Designing a minibinder against a HicA family toxin

An arginine stands at one end of a strip of alanines, a long, positively charged side chain on an otherwise low stretch of helix. It marks the binding site on our target, a type II toxin-antitoxin system HicA family toxin from Methylobacteriaceae. Nothing here is measured experimentally: structures and binding outcomes are all computational predictions.

The target sequence: MRPLPPLEALAHASRLLEAQGFHETARNDRGDSRYLARGEGPERLRLSNHARTPKQRRIHPEVMASLVIRAPKTEAQVAALVAAVLRDYAGGLARRG

The starting binder, 65 residues long: SVSRQELSIPIIAFKIILNVLEKRGEVTPREREIAREYERARRAGDDERVAALVRRMEREVQRSQ

In silico complex, binder last:
């Protein structure tokens, strides 16, 4: 399979999560950072082409997990990365509940 | 109490991977083996093994690129 460029891989990750009940709550102007939620709680899952800075981590404690895609990825690789970020997200929810 | 969302996340994770692989039209023998073990563990209610098999599938997919 041909790898998707990072921005397209990010869009694919978003589509996979949306099919599972997540919805986008915010994105930056370029669309290369997006925030998703499942349900009505404050917890967020971040998708981005950029790593978070320490400051961003401090000011956004609602982000339970962040998936960063900086290189081309196939659809199957994106699916595996989404699975991993869901595990991180579940861990974040458990610590809060 | 633990929300249903938390209990379903490993199942969602595995379903995402498998759906993409099947849509691609190629599930390798190793991936097929992991999926079989996953179904047995899920039916047995073995949540720890389910989580481990999800991680195993993730690694297998990344390796096979």

The binder lays its first and third helices over the target's Ala76, Ala79, Ala80, Ala83 and Ala84, and binder Glu58 forms a salt bridge with that arginine, Arg87. Each trial mutates the template, meaning the best binder so far. Mutations come in groups, so any explanation for a single one is an inference.

Trial 1 makes V20A and E58D. Binder Val20 rests on target Glu75, Ala76 and Ala79, while Glu58 crosses the target's alanines to reach Arg87. Once both mutations are in, predicted affinity is far lower. The variant has no reliable pose to inspect. Both side chains are shorter, and aspartate may keep the charge without the reach to use it.

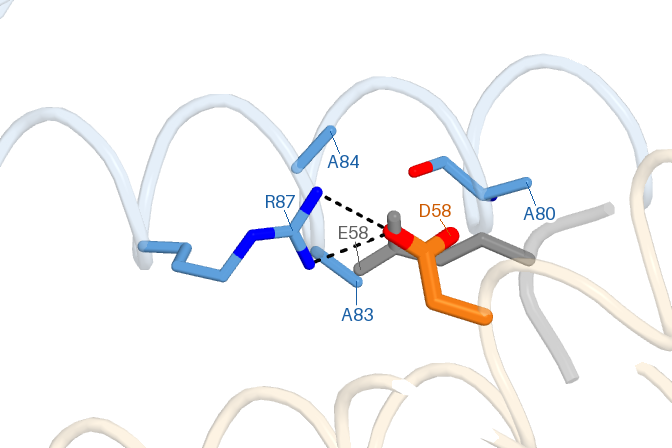
E58D beside target Ala80, Ala83, Ala84 and Arg87, with the old side chain gray, the new one orange and target residues blue. Only one of the repeated predictions is pictured each time, with dashes for its possible hydrogen bonds; only those that persist from model to model count as bonds in the text.

Trial 2 combines P10N, N19D and Q62L. Binder Pro10 and Asn19 have no lasting target contact; Gln62 touches target Ala80 and hydrogen-bonds to the backbone of Gln77. The variant is predicted to bind far better and becomes the template. Leu62 lies against target Gln77, Ala80 and now Leu81, Asn10 grazes target Arg87, and Asp19 stays off the interface. The added hydrophobic packing may help, as may removing a proline from the first helix.

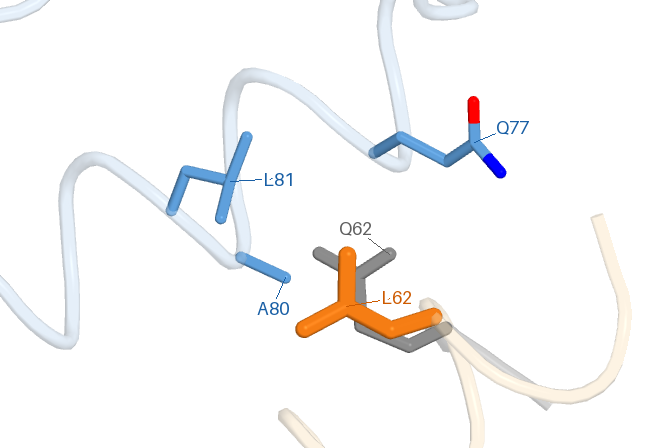
Q62L with target Gln77, Ala80 and Leu81.

Trial 3 brings A13D, L21A and Q65N. Binder Ala13 sits on target Ala83, Leu21 brushes target Ala76, and Gln65 hydrogen-bonds to target Thr74. With these on the binder, predicted binding falls far below the template's. No dependable pose emerges, but a plausible cost is pressing a charged aspartate against a methyl group, which cannot replace the water it gives up.

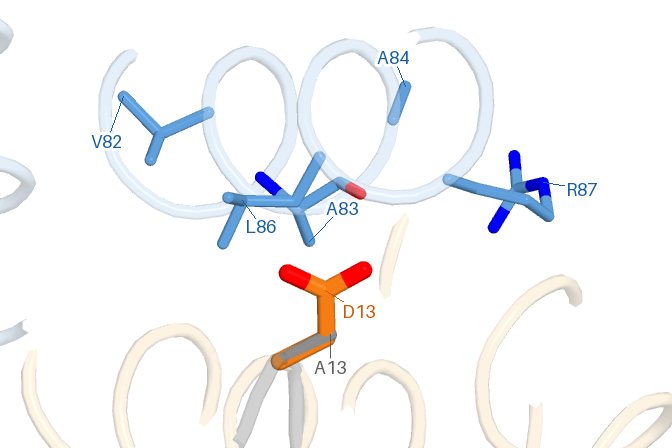
A13D, with the variant laid onto the earlier design's pose, near target Ala83, Leu86 and Arg87.

Trial 4 tries Q5L, A13V and V20F. Binder Gln5 skims target Ala90 and Leu93, while Ala13 and Val20 face the alanine strip. Once these are in, expected affinity is much lower. Leu5 settles onto target Ala90 and Leu93, Val13 reaches target Leu86, and Phe20 trades target Ala79 for Met1. Binder Ile16 and Ile17 also lose target Ala79, suggesting that the extra bulk props the helices apart.

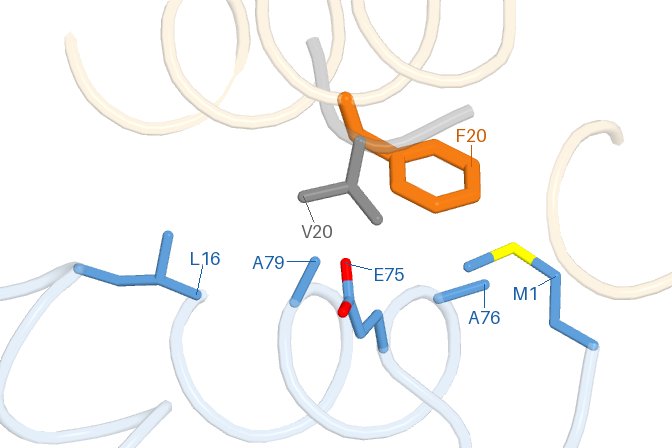
V20F among target Met1, Glu75, Ala76 and Ala79.

Trial 5 introduces R24T, E26K and E31M. Of the old binder residues, only Arg24 steadily touches the target, at Met1. This variant is predicted to bind much better and takes over as the template. Thr24 lightly meets target Met1, Glu75 and Ala76, Lys26 just reaches target Met1, and Met31 has no steady partner. Binder Gln65 even loses its hydrogen bond. These contacts do not explain the gain.

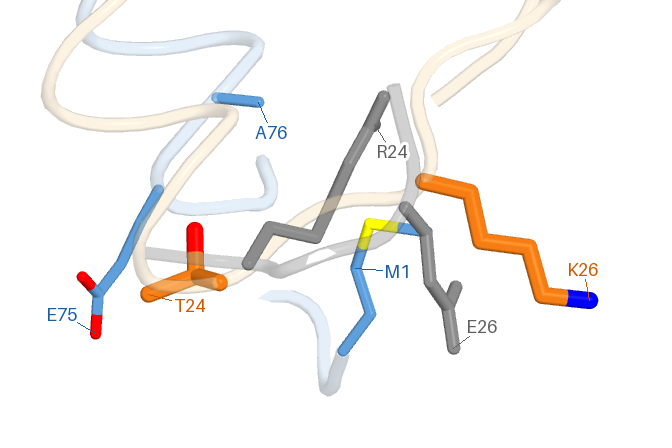
R24T and E26K near target Met1, Glu75 and Ala76.

Trial 6 pairs I9V with E58A. Binder Ile9 leans on target Leu86 and Ala90, and Glu58 holds the salt bridge. The pair sends predicted binding sharply down from the template. Val9 keeps the same partners, but Ala58 touches only target Ala80. Losing both the charge pairing and the packing along the strip is the likelier cause.

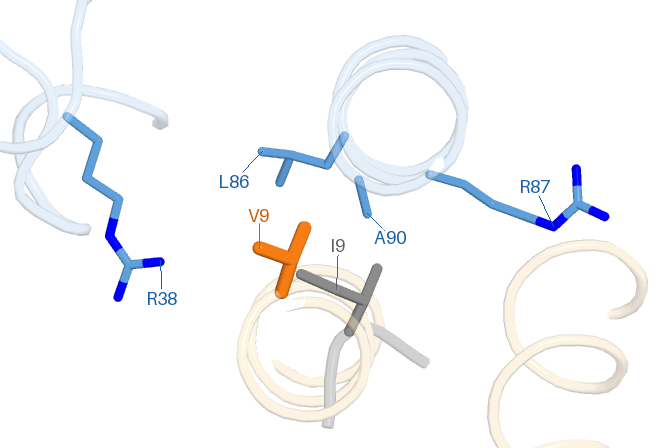
I9V with target Arg38, Leu86, Arg87 and Ala90.

Trial 7 makes A13G and V20S. Binder Ala13 contacts target Ala83, and Val20 covers target Glu75, Ala76 and Ala79. Once both are in, predicted affinity is higher, and this becomes the template. Gly13 hardly meets target Ala83, while Ser20 hydrogen-bonds to the target backbone at Glu75 and Ala76. Small side chains may let the helix sit close, with serine's hydroxyl supplying a bond that the alanine of trial 1 could not.

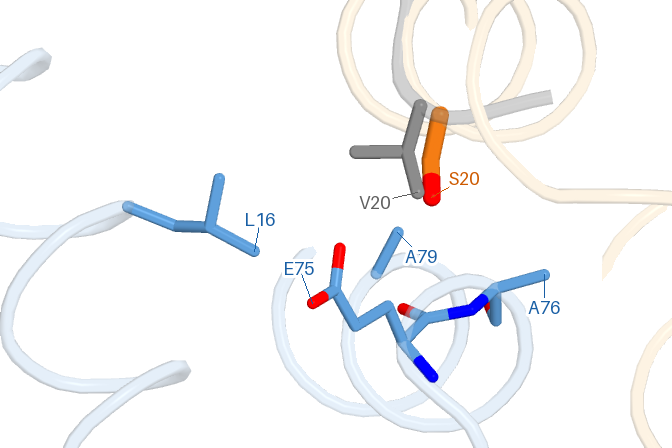
V20S beside target Leu16, Glu75, Ala76 and Ala79.

Trial 8 tests N10F, S20V and T24E. Binder Asn10 grazes target Arg87, Ser20 bonds to the target backbone, and Thr24 now rests on target Met1 and Glu75. The variant is predicted to bind far worse. Phe10 lies against target Arg87 and Val20 recovers its old packing, but the serine's bonds are gone and Glu24 sits near target Glu75. That loss and the repulsion between negative charges could both contribute.

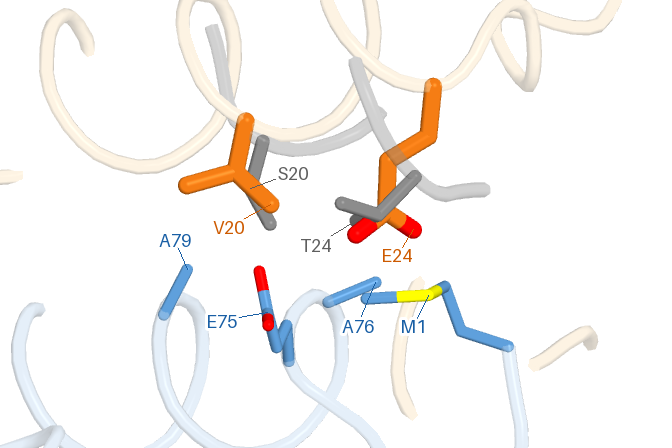
S20V and T24E with target Met1, Glu75, Ala76 and Ala79.

Trial 9 combines I9K, I12M and E58K. Binder Ile9 touches target Leu86 and Arg87, Ile12 touches target Gln20, and Glu58 pairs with Arg87. With these changes, computed binding drops far below the template's. Met12 keeps its partner, but Lys9 lands near target Arg38 and Lys58 cannot make the salt bridge. Positive charges at these positions probably suit the target's arginines poorly.

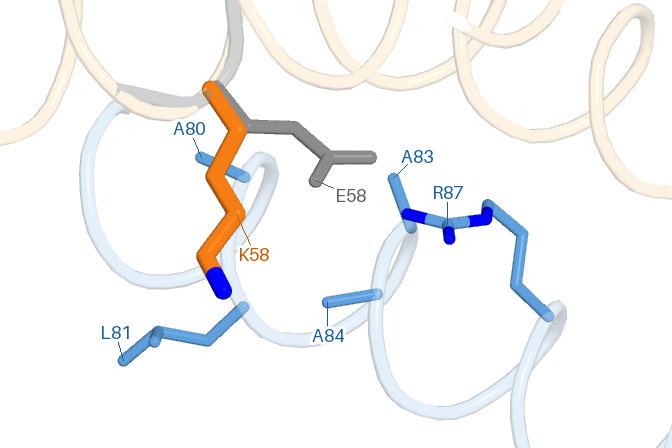
E58K near target Ala80, Ala83, Ala84 and Arg87.

Trial 10 makes E58M and V61G on the third helix, where binder Glu58 reaches target Arg87 and Val61 covers target Ala76 and Ala80. Once they are in, modelled affinity is much lower. Met58 touches the arginine without a charge to offer, Gly61 has no steady contact, and binder Ser20 loses its hydrogen bonds. Loosening one helix may unsettle the other.

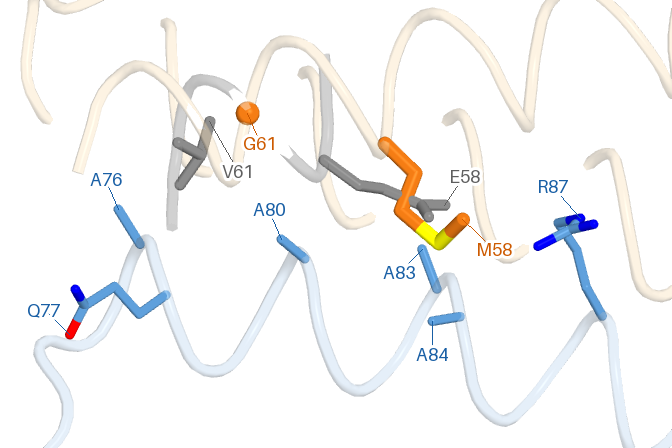
E58M and V61G along target Ala76, Ala80, Ala83, Ala84 and Arg87.

Trial 11 tries L21A, E58F and V61F. Binder Leu21 only brushes target Ala76, while Glu58 and Val61 cover the alanine strip. The variant is expected to bind far worse. Ala21 loses touch, and both phenylalanines keep their predecessors' neighbors. However, the salt bridge disappears and binder Ile17 leaves target Ala80, so the rings may crowd the interface while failing to replace the charge.

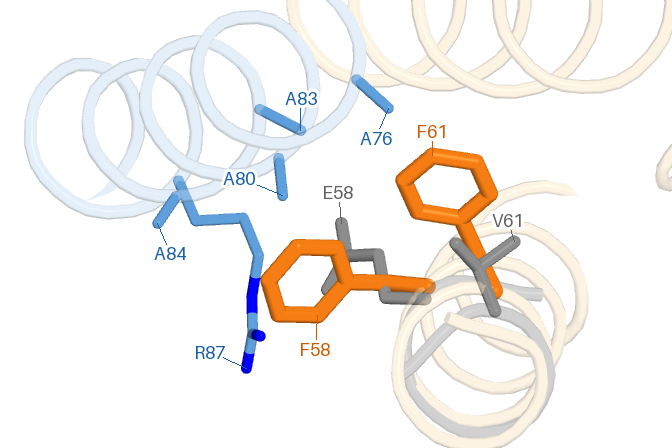
E58F and V61F, with the old binder laid onto the new pose, by target Ala76, Ala80, Ala83 and Arg87.

Trial 12 changes the same binder residues, facing the target from Ala76 to Arg87, through L21M, E58L and V61D. Predicted binding is steeply down against the template. Met21 has no steady partner, Leu58 meets only target Ala83, and Asp61 scarcely reaches target Ala80. The likely problem is removing a charge where the target can pair with it and adding one over a nonpolar patch.

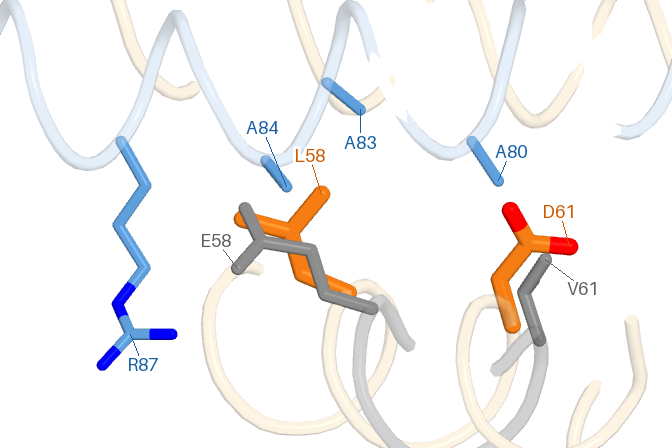
E58L and V61D, with the old binder laid onto the new pose, by target Ala80, Ala83, Ala84 and Arg87.

Trial 13 brings I9F, R55Y and V61I. Binder Ile9 lies on target Leu86 and Arg87, Arg55 abuts that like-charged arginine, and Val61 covers target Ala76 and Ala80. Once these are in, predicted affinity is about unchanged, and the template stays. Phe9 spreads over target Phe22, Arg38, Leu86, Tyr89 and Ala90, Tyr55 rests on target Arg87, and Ile61 adds target Gln77. Binder Ser20 and Leu62 lose hydrogen bonds to target Ala76 and Gln77, respectively, which may offset the broader packing.

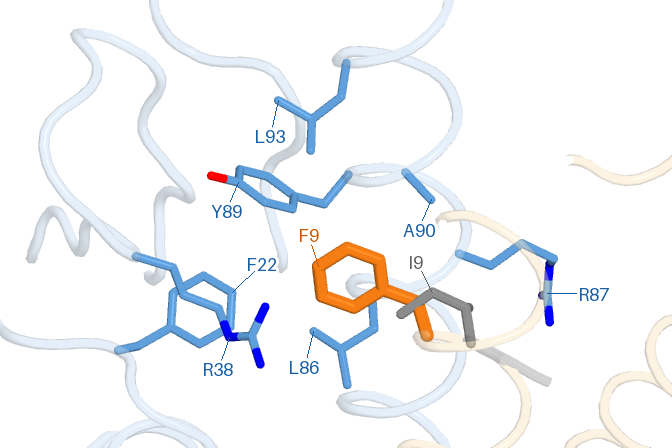
I9F among target Phe22, Arg38, Leu86, Tyr89 and Ala90.

Trial 14 tests V54L, R55M and V61I. Binder Val54 grazes target Arg87, Arg55 lies against it, and Val61 sits on the alanines. The variant is predicted to bind worse. Leu54 and Met55 make only glancing contacts, and Ile61 again reaches target Gln77. The same hydrogen bonds vanish as in trial 13, hinting that isoleucine shifts the fit, here without the aromatic packing to compensate.

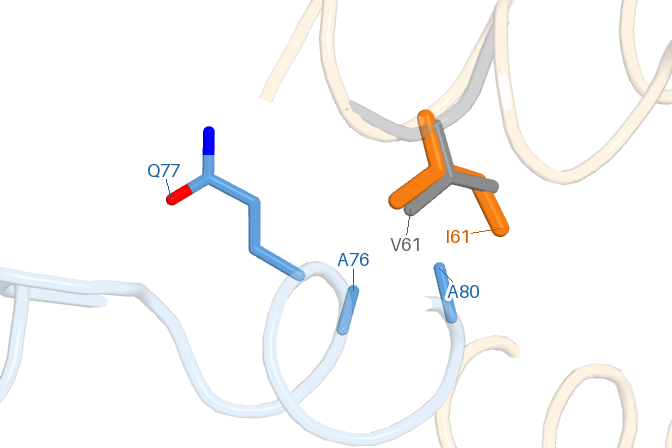
V61I with target Ala76, Gln77 and Ala80.

Trial 15 combines G13P, I16R and E58K. Binder Gly13 lies just by target Ala83, Ile16 touches target Gln20 and Ala79, and Glu58 makes the salt bridge. Together they put predicted binding far below the template's, with no trustworthy pose. Any of them could be responsible: proline can distort the helix, arginine brings bulk and charge to a close fit, and lysine may repel target Arg87.

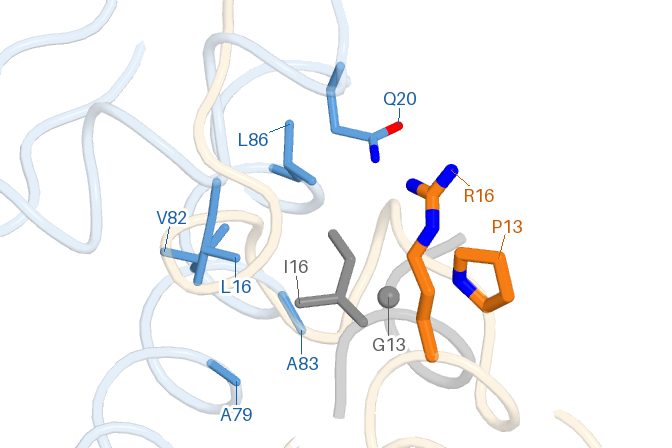
I16R and G13P, with the variant laid onto the earlier design's pose, near target Leu16, Gln20, Ala79 and Ala83.

Trial 16 pairs V54A with V61L. Binder Val54 is at the fringe of target Arg87, and Val61 rests on target Ala76 and Ala80. Once both are in, computed affinity is far lower. Ala54 has no steady contact, and Leu61 adds target Gln77 while binder Glu58, Leu62 and Gln65 each give up an interaction. Leucine may displace its neighbors, though trimming position 54 could also weaken the binder's own fold.

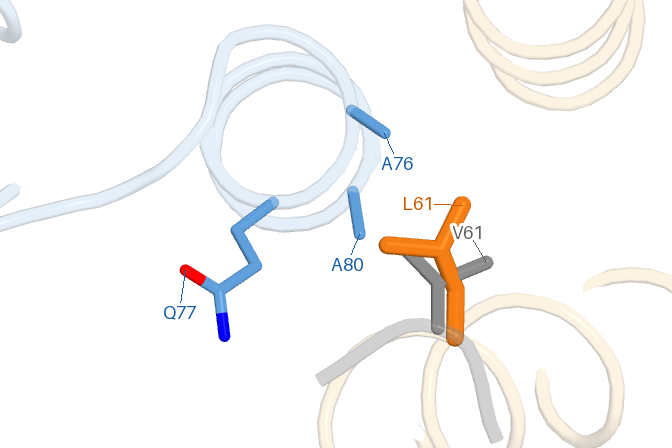
V61L beside target Ala76, Gln77 and Ala80.

Trial 17 makes G13A, L21F and E58Q. Binder Gly13 and Leu21 lightly touch target Ala83 and Ala76, respectively, and Glu58 pairs with target Arg87. The variant is predicted to bind much worse. Ala13 and Phe21 make fuller contact, while Gln58 hydrogen-bonds to the arginine but leaves the alanines. A neutral amide may be a poor substitute for the charge, and added bulk may lift the first helix.

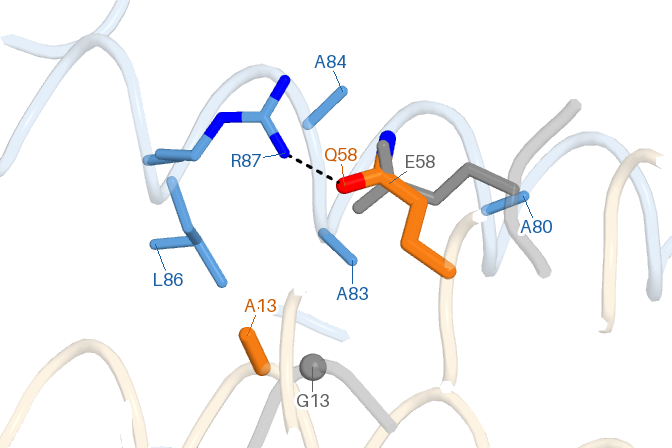
E58Q and G13A near target Ala80, Ala83, Leu86 and Arg87.

Trial 18 tries N10K and L62I. Binder Asn10 skims target Arg87, and Leu62 nestles against target Gln77, Ala80 and Leu81. With this pair, predicted binding is sharply down from the template. Lys10 lies against the arginine, which binder Ile9 no longer touches. Ile62 keeps its backbone hydrogen bond to target Gln77 but stops packing there. Either the added positive charge or isoleucine's different branching could be the cost.

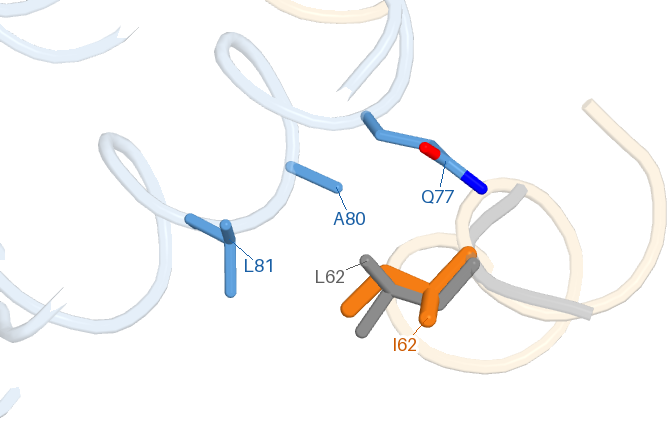
L62I with target Gln77, Ala80 and Leu81.

The best design overall is the template from trial 7, carrying P10N, A13G, N19D, V20S, R24T, E26K, E31M and Q62L. It is predicted to bind far better than the start, with a confidently modelled interface.

Its sequence: SVSRQELSINIIGFKIILDSLEKTGKVTPRMREIAREYERARRAGDDERVAALVRRMEREVLRSQ

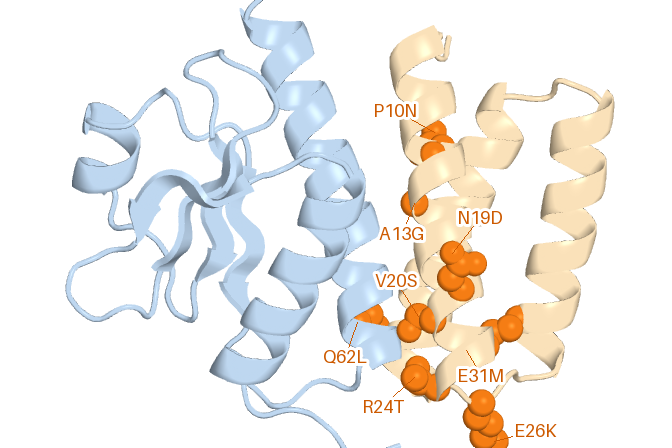
The whole final complex, with the target pale blue, the binder pale orange and side chains that differ from the start as orange spheres.

The predictions favor a binder that lies close along the target's alanine strip and meets Arg87 with a glutamate at position 58. Every variant replacing that glutamate is predicted to bind far worse, although each carries other mutations too. Nearby on the binder, they favor a compact valine at 61 over target Ala76 and Ala80, and a leucine at 62 reaching target Leu81.

On the binder's first helix, the favored pattern is isoleucine packing at 9, 12, 16 and 17, glycine at 13, a serine at 20 that bonds to the target backbone, and small neutral polar residues at 10 and 24. Position 9 may also have room for an aromatic ring. The predictions argue against bulk at binder positions 13 and 20, charges over the alanine strip, a negative charge beside target Glu75, and new positive charges near target Arg38 or Arg87.